Interviewer: A lone tryptophan marks the binding site on our target, the flagellar protein FliT from Noviherbaspirillum.

The target sequence is: MAMSSEEVIRLYENVSTLTRQMLTAARSNDWDALHRLEQACADQVEVLRHGQPAPALPAELRARKVRLLQSILADDREIRNITEPSLHQLSRLLQGVAQRPSQRDGHNGHGGHNGHSGHKG

The starting 92-residue minibinder is: DDEERQLEQMIKFFMGGTRTYRLAAALLDEDDEYADEEEYEKKWSALRKGLAKAINQGDPDAVEFLINRITKLEKKLDEKAEEIIERDAEEQ

Predicted complex (target, then binder):
Amino acid sequence: MAMSSEEVIRLYENVSTLTRQMLTAARSNDWDALHRLEQACADQVEVLRHGQPAPALPAELRARKVRLLQSILADDREIRNITEPSLHQLSRLLQGVAQRPSQRDGHNGHGGHNGHSGHKG
Amino acid sequence: DDEERQLEQMIKFFMGGTRTYRLAAALLDEDDEYADEEEYEKKWSALRKGLAKAINQGDPDAVEFLINRITKLEKKLDEKAEEIIERDAEEQ
């Protein structure tokens, strides 16, 4: 059965609340909460998609949907801004693992592994 | 190991983070002739599958490339969503 206009708005309200909670988790670097909240948010969005085609909304409810979407998108952008440095750090952490020099220098001990030989330059 | 656990948590968050795309796709499907929802969804899914594969293979150059592609797609979808939302507001 198709969802009512009020049910559609309630789903957007739920997504708005979850997104706000995700913003708090992002500010606390709580990756476990971020993952759980993202899953909860995805479930709500999936209900919206399952209810296609969406019912026509009266003008007042459509205006409320617009305000909720604007708030959700703004919060989502802020969450991405907060977490984006960790995303780029992820690629650097993987670069460190993939490019880690093979080191057997503990046995030689001298000058570490890269040899500060600045050499005759 | 705590660094590996934190890395896994970050990966799970970024791999699960399709909310913005799904909201934008729902808006595009609802609003107009820019019914490229299937094309955007296929592109998004391919990028996420590629990212998961690059992470599992330990290929940091591929990871960085795919992260940049995903970020650009997200910005494009944000801009599209803003346009659609502004048109809806104008109609009230």

How are edits judged?

Designer: Structures and binding changes alike are computed predictions, with nothing measured in the lab. Each trial edits the running best binder, and only improvements carry forward.

Interviewer: Would dropping F14→A with Q92→N mean missing a better binder?

Designer: No, predicted binding is about the same. On helix 1, alanine gives up most of the ring's contact with target L87, while the binder's tail leaves target A63. New packing by binder M10 and E74 may compensate.

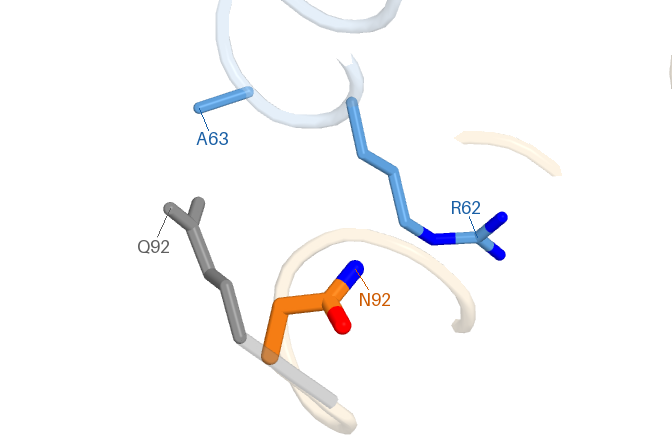
Q92→N near target R62 and A63, with the old side chain gray, the new one orange and target residues blue. These views use one predicted model apiece and draw its polar contacts as dashes; the description keeps to bonds found in a majority of the models.

Interviewer: Do A26→I, D29→K and P60→G weaken or strengthen the grip?

Designer: They greatly strengthen the predicted grip, and all carry forward. On helix 2, isoleucine reaches target V45 and L48, hydrophobic surface that alanine misses. Lysine hydrogen-bonds to the backbone of target R49, where aspartate only grazes Q52. On helix 4, glycine loses proline's packing against target Q95, which binder D61 now hydrogen-bonds. No edit can claim sole credit.

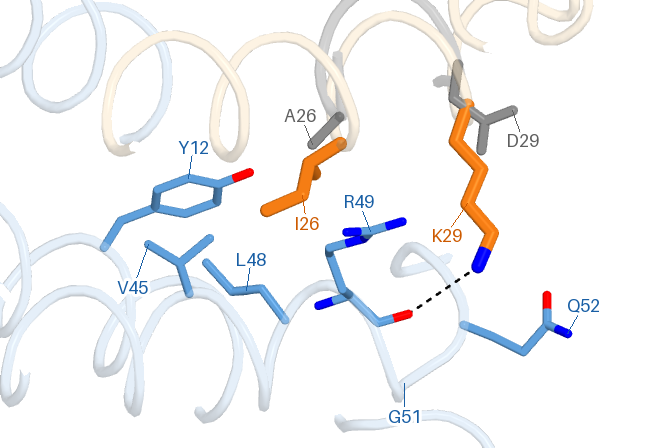
D29→K and A26→I near target V45, L48, R49 and Q52.

Interviewer: Is the variant with F14→D and D78→H tighter or looser?

Designer: Looser, as modelled. Position 14 keeps target L87 but loses W31 and T83. On helix 4, histidine reaches target L73 but forfeits the salt bridge to R77. Either loss could matter.

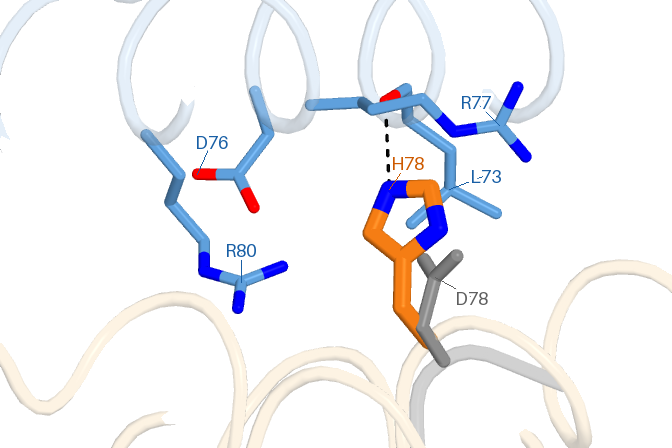
D78→H near target L73, R77 and R80.

Interviewer: Do Q6→L and I67→V make the association less stable?

Designer: Yes, predicted stability falls sharply. Leucine on helix 1 rests against target W31, which glutamine only brushes, but the shorter valine on helix 4 loses target H88, keeping L87. Binder R5 also loses its salt bridge to target D32.

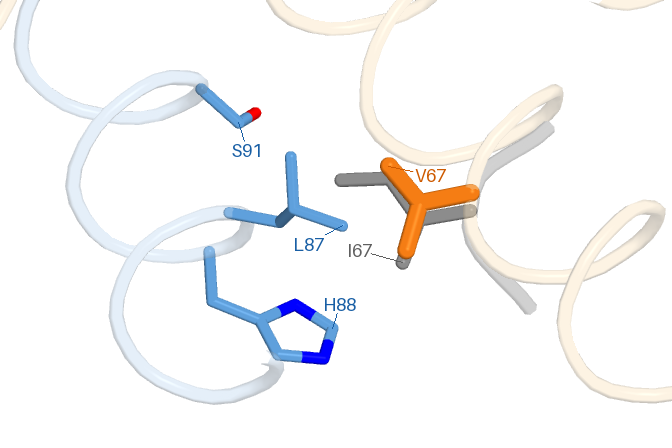
I67→V near target L87, H88 and S91.

Interviewer: Do L7→V and R19→L improve recognition?

Designer: Yes, predicted recognition improves, and both stay. Position 7 on helix 1 skims target L90 either way. On helix 2, leucine trades arginine's salt bridge to target D76 for new packing against V15, T19 and I72. That largely nonpolar patch may prefer an uncharged partner.

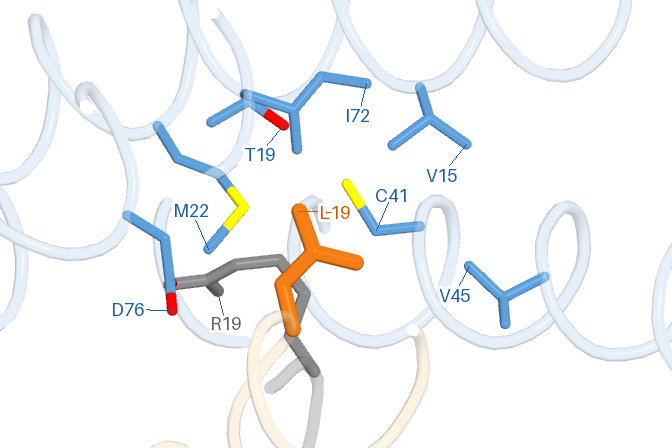
R19→L near target V15, T19, I72 and D76.

Interviewer: Would I miss a better binder by skipping R22→H, I85→K and E91→N?

Designer: No, predicted binding declines. Positions 22 and 91 lose their salt bridges to target E38 and R62, respectively. On helix 4, lysine loses isoleucine's packing against target L69 and Q70, plausibly because a charge suits that spot poorly.

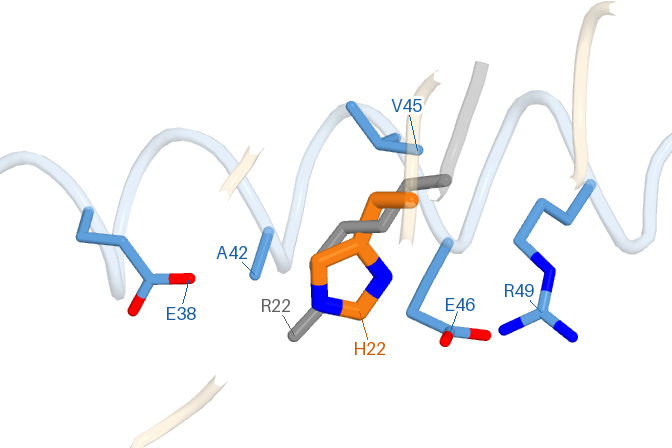
R22→H near target E38, A42 and V45.

Interviewer: What does I85→L alone do to the grip?

Designer: It strengthens the modelled grip and is kept. Leucine retains target L69 and Q70 and adds V66. The two side chains are the same size, so the gain probably comes from shape, with leucine branching farther from the backbone.

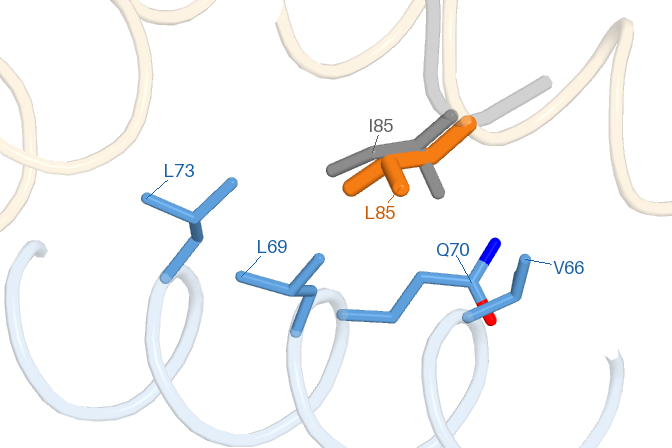
I85→L near target V66, L69 and Q70.

Interviewer: With F13→N and I67→K, is binding tighter or looser?

Designer: It is predicted to be far looser. The helix 1 phenylalanine nestles among target M22, W31, L34, E38 and T83, whereas the small, polar asparagine keeps only W31 and L34. Lysine adds a salt bridge to target E84, apparently not enough to compensate.

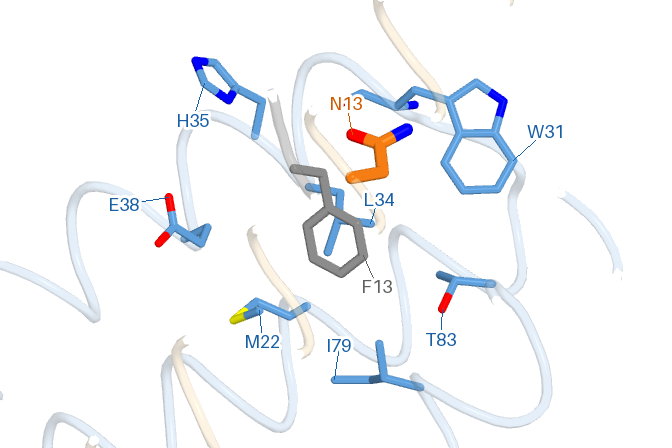
F13→N near target M22, W31, L34, E38 and T83.

Interviewer: Does Q6→L by itself destabilize the association?

Designer: Yes, computed stability drops. Glutamine lightly touches target N29, W31 and D32, while leucine this time lies against L93, and binder F13 loses target M22. Both trials containing this leucine fare worse, suggesting that this edge prefers the polar side chain.

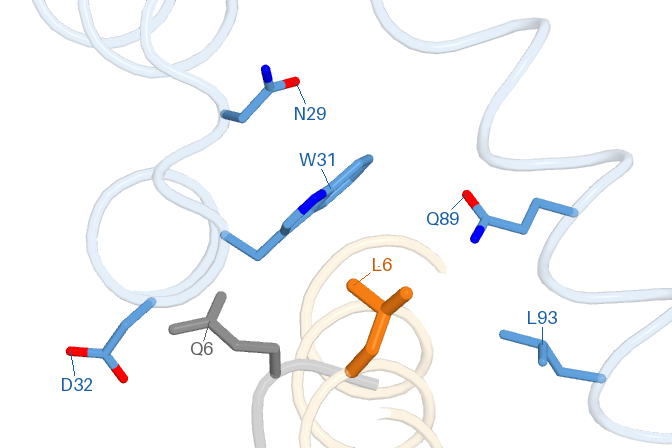
Q6→L near target N29, W31, D32 and L93.

Interviewer: Do D78→W and Q92→M give better recognition?

Designer: No, it worsens in the prediction. Tryptophan still leans on target R77 but cannot make aspartate's salt bridges to R77 and R80. Methionine adds packing against target A63 and V66, so the lost charge pairing seems the likelier cause.

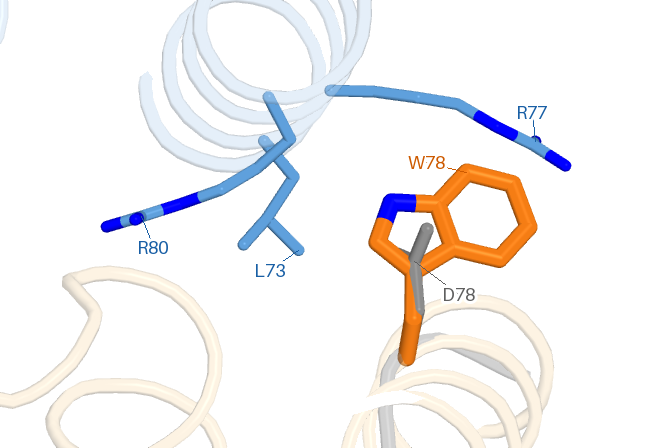
D78→W near target L73, R77 and R80.

Interviewer: If I leave out I55→L, do I lose a better binder?

Designer: No, it is expected to bind about the same, so the running best stands. On helix 3, packing against target L90 becomes glancing contact with L90 and L94, suggesting that this position contributes little.

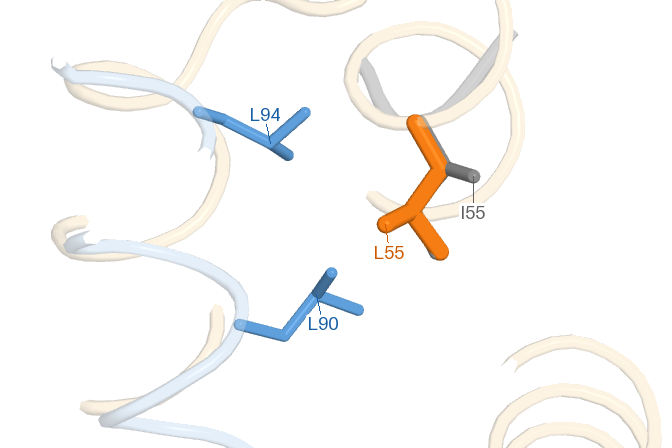
I55→L near target L90 and L94.

Interviewer: Is the grip weaker or stronger with G17→Q and K75→D?

Designer: Stronger, by prediction, and both carry forward. In the loop before helix 2, glutamine, like glycine, only grazes the target. On helix 4, lysine has no steady partner, whereas aspartate forms a salt bridge with target R80. Matching that charge is a plausible explanation, though the edits are not separated.

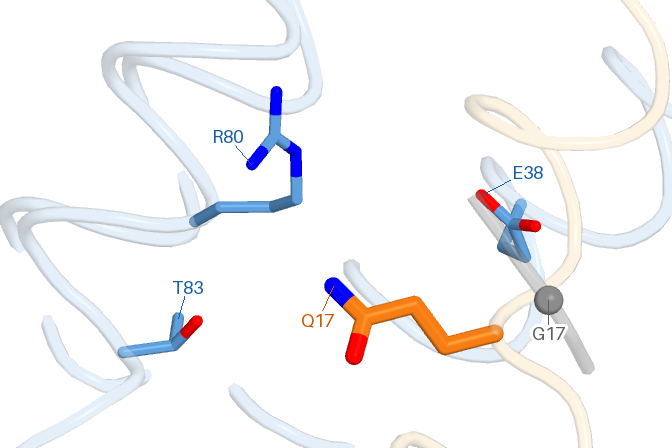
G17→Q near target E38, R80 and T83.

Interviewer: Do K12→E, I26→Y and E86→D make a tighter or looser binder?

Designer: Neither; predicted affinity roughly matches the running best, which stays. Position 12 keeps its backbone hydrogen bond to target H35, and position 86 still just brushes target Q70. Tyrosine retains target L48 and R49 and exchanges V45 and Q52 for Y12, perhaps an even trade.

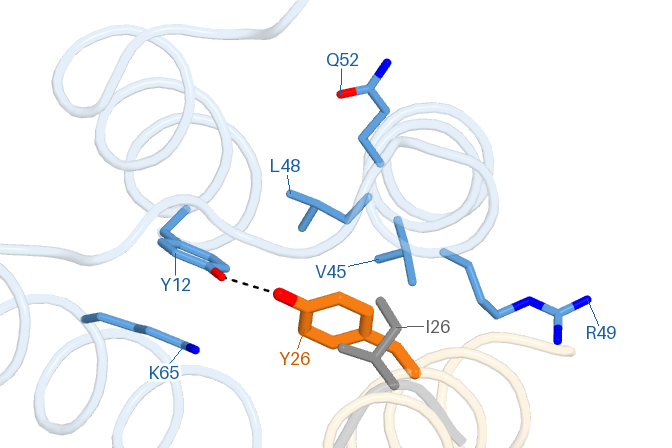
I26→Y near target Y12, V45, L48 and R49.

Interviewer: Is the association less stable with F13→W and E91→A?

Designer: Yes, as modelled. Tryptophan gains target I79 but loses H35, and neighbouring binder F14 loses target W31, T83 and S86, so the larger ring may crowd the site. Alanine, at the end of helix 4, removes only a faint contact with target R62.

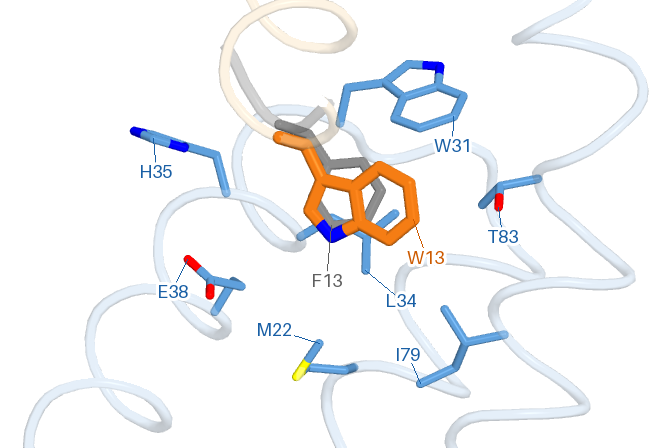
F13→W near target W31, H35, I79 and T83.

Interviewer: Does recognition improve with F14→M, I26→N and E91→Q?

Designer: No, predicted recognition worsens. Of the ring's target partners, methionine keeps only L87. Asparagine loses the packing along target V45, L48 and R49, probably being too polar for it, and glutamine makes no lasting contact.

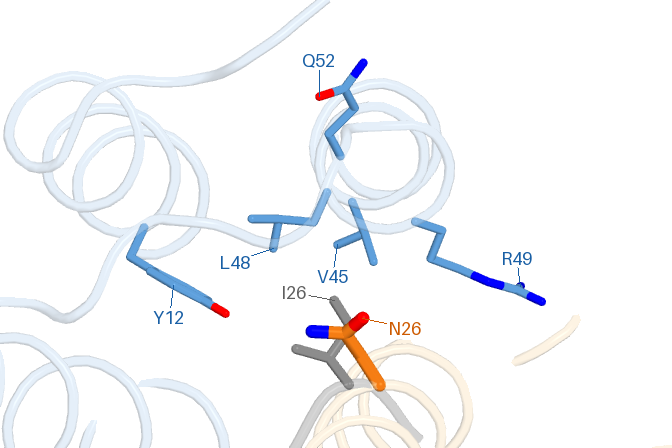
I26→N near target V45, L48 and R49.

Interviewer: Would discarding E30→F with D88→E cost me a better binder?

Designer: No, computed binding declines. On helix 2, phenylalanine replaces a salt bridge to target K65 with a passing touch. Position 88 on helix 4 keeps its bridge to target R62, which points to position 30 as the likelier cause.

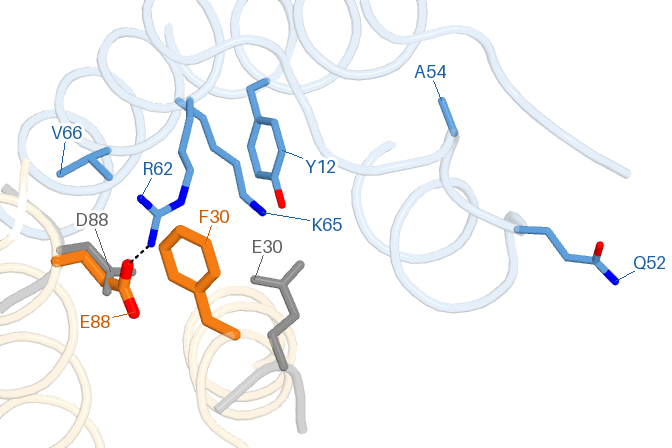
E30→F and D88→E near target R62 and K65.

Interviewer: Which design is best overall?

Designer: The one combining L7→V, G17→Q, R19→L, A26→I, D29→K, P60→G, K75→D and I85→L. It is predicted to bind far better than the start, with a confidently modelled interface.

Its sequence is: DDEERQVEQMIKFFMGQTLTYRLAAILLKEDDEYADEEEYEKKWSALRKGLAKAINQGDGDAVEFLINRITKLEDKLDEKAEEILERDAEEQ

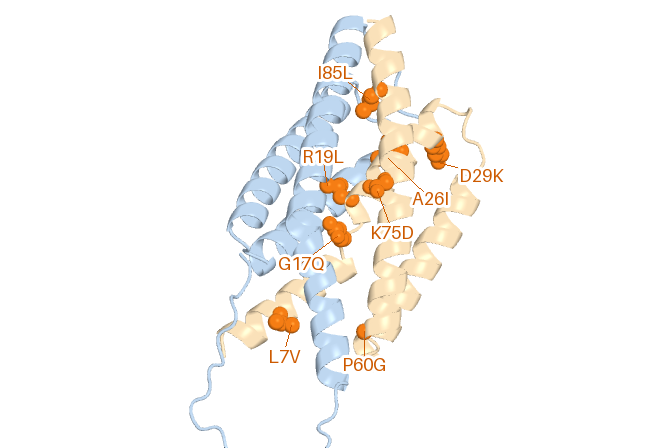
The final complex, with the target pale blue, the binder pale orange and side chains that differ from the start as orange spheres.

Interviewer: What does this target want from a binder?

Designer: The predictions favor well-fitted hydrophobic side chains: phenylalanine at binder position 13 against target W31 and L34, leucine at 19, isoleucine or tyrosine at 26 against target L48, and leucine at 85 against target V66 and L69. Binder F14 packs broadly, but its importance is uncertain, since the variant with alanine there holds level.

They also favor acidic side chains at binder positions 30, 75 and 78, facing target K65, R80 and R77. They argue against removing those charges, shrinking or enlarging the ring at 13, and placing a small polar residue at 26, lysine at 85 or leucine at 6. Most of these preferences are inferred from grouped edits; only the gain from I85→L and the loss from Q6→L are isolated.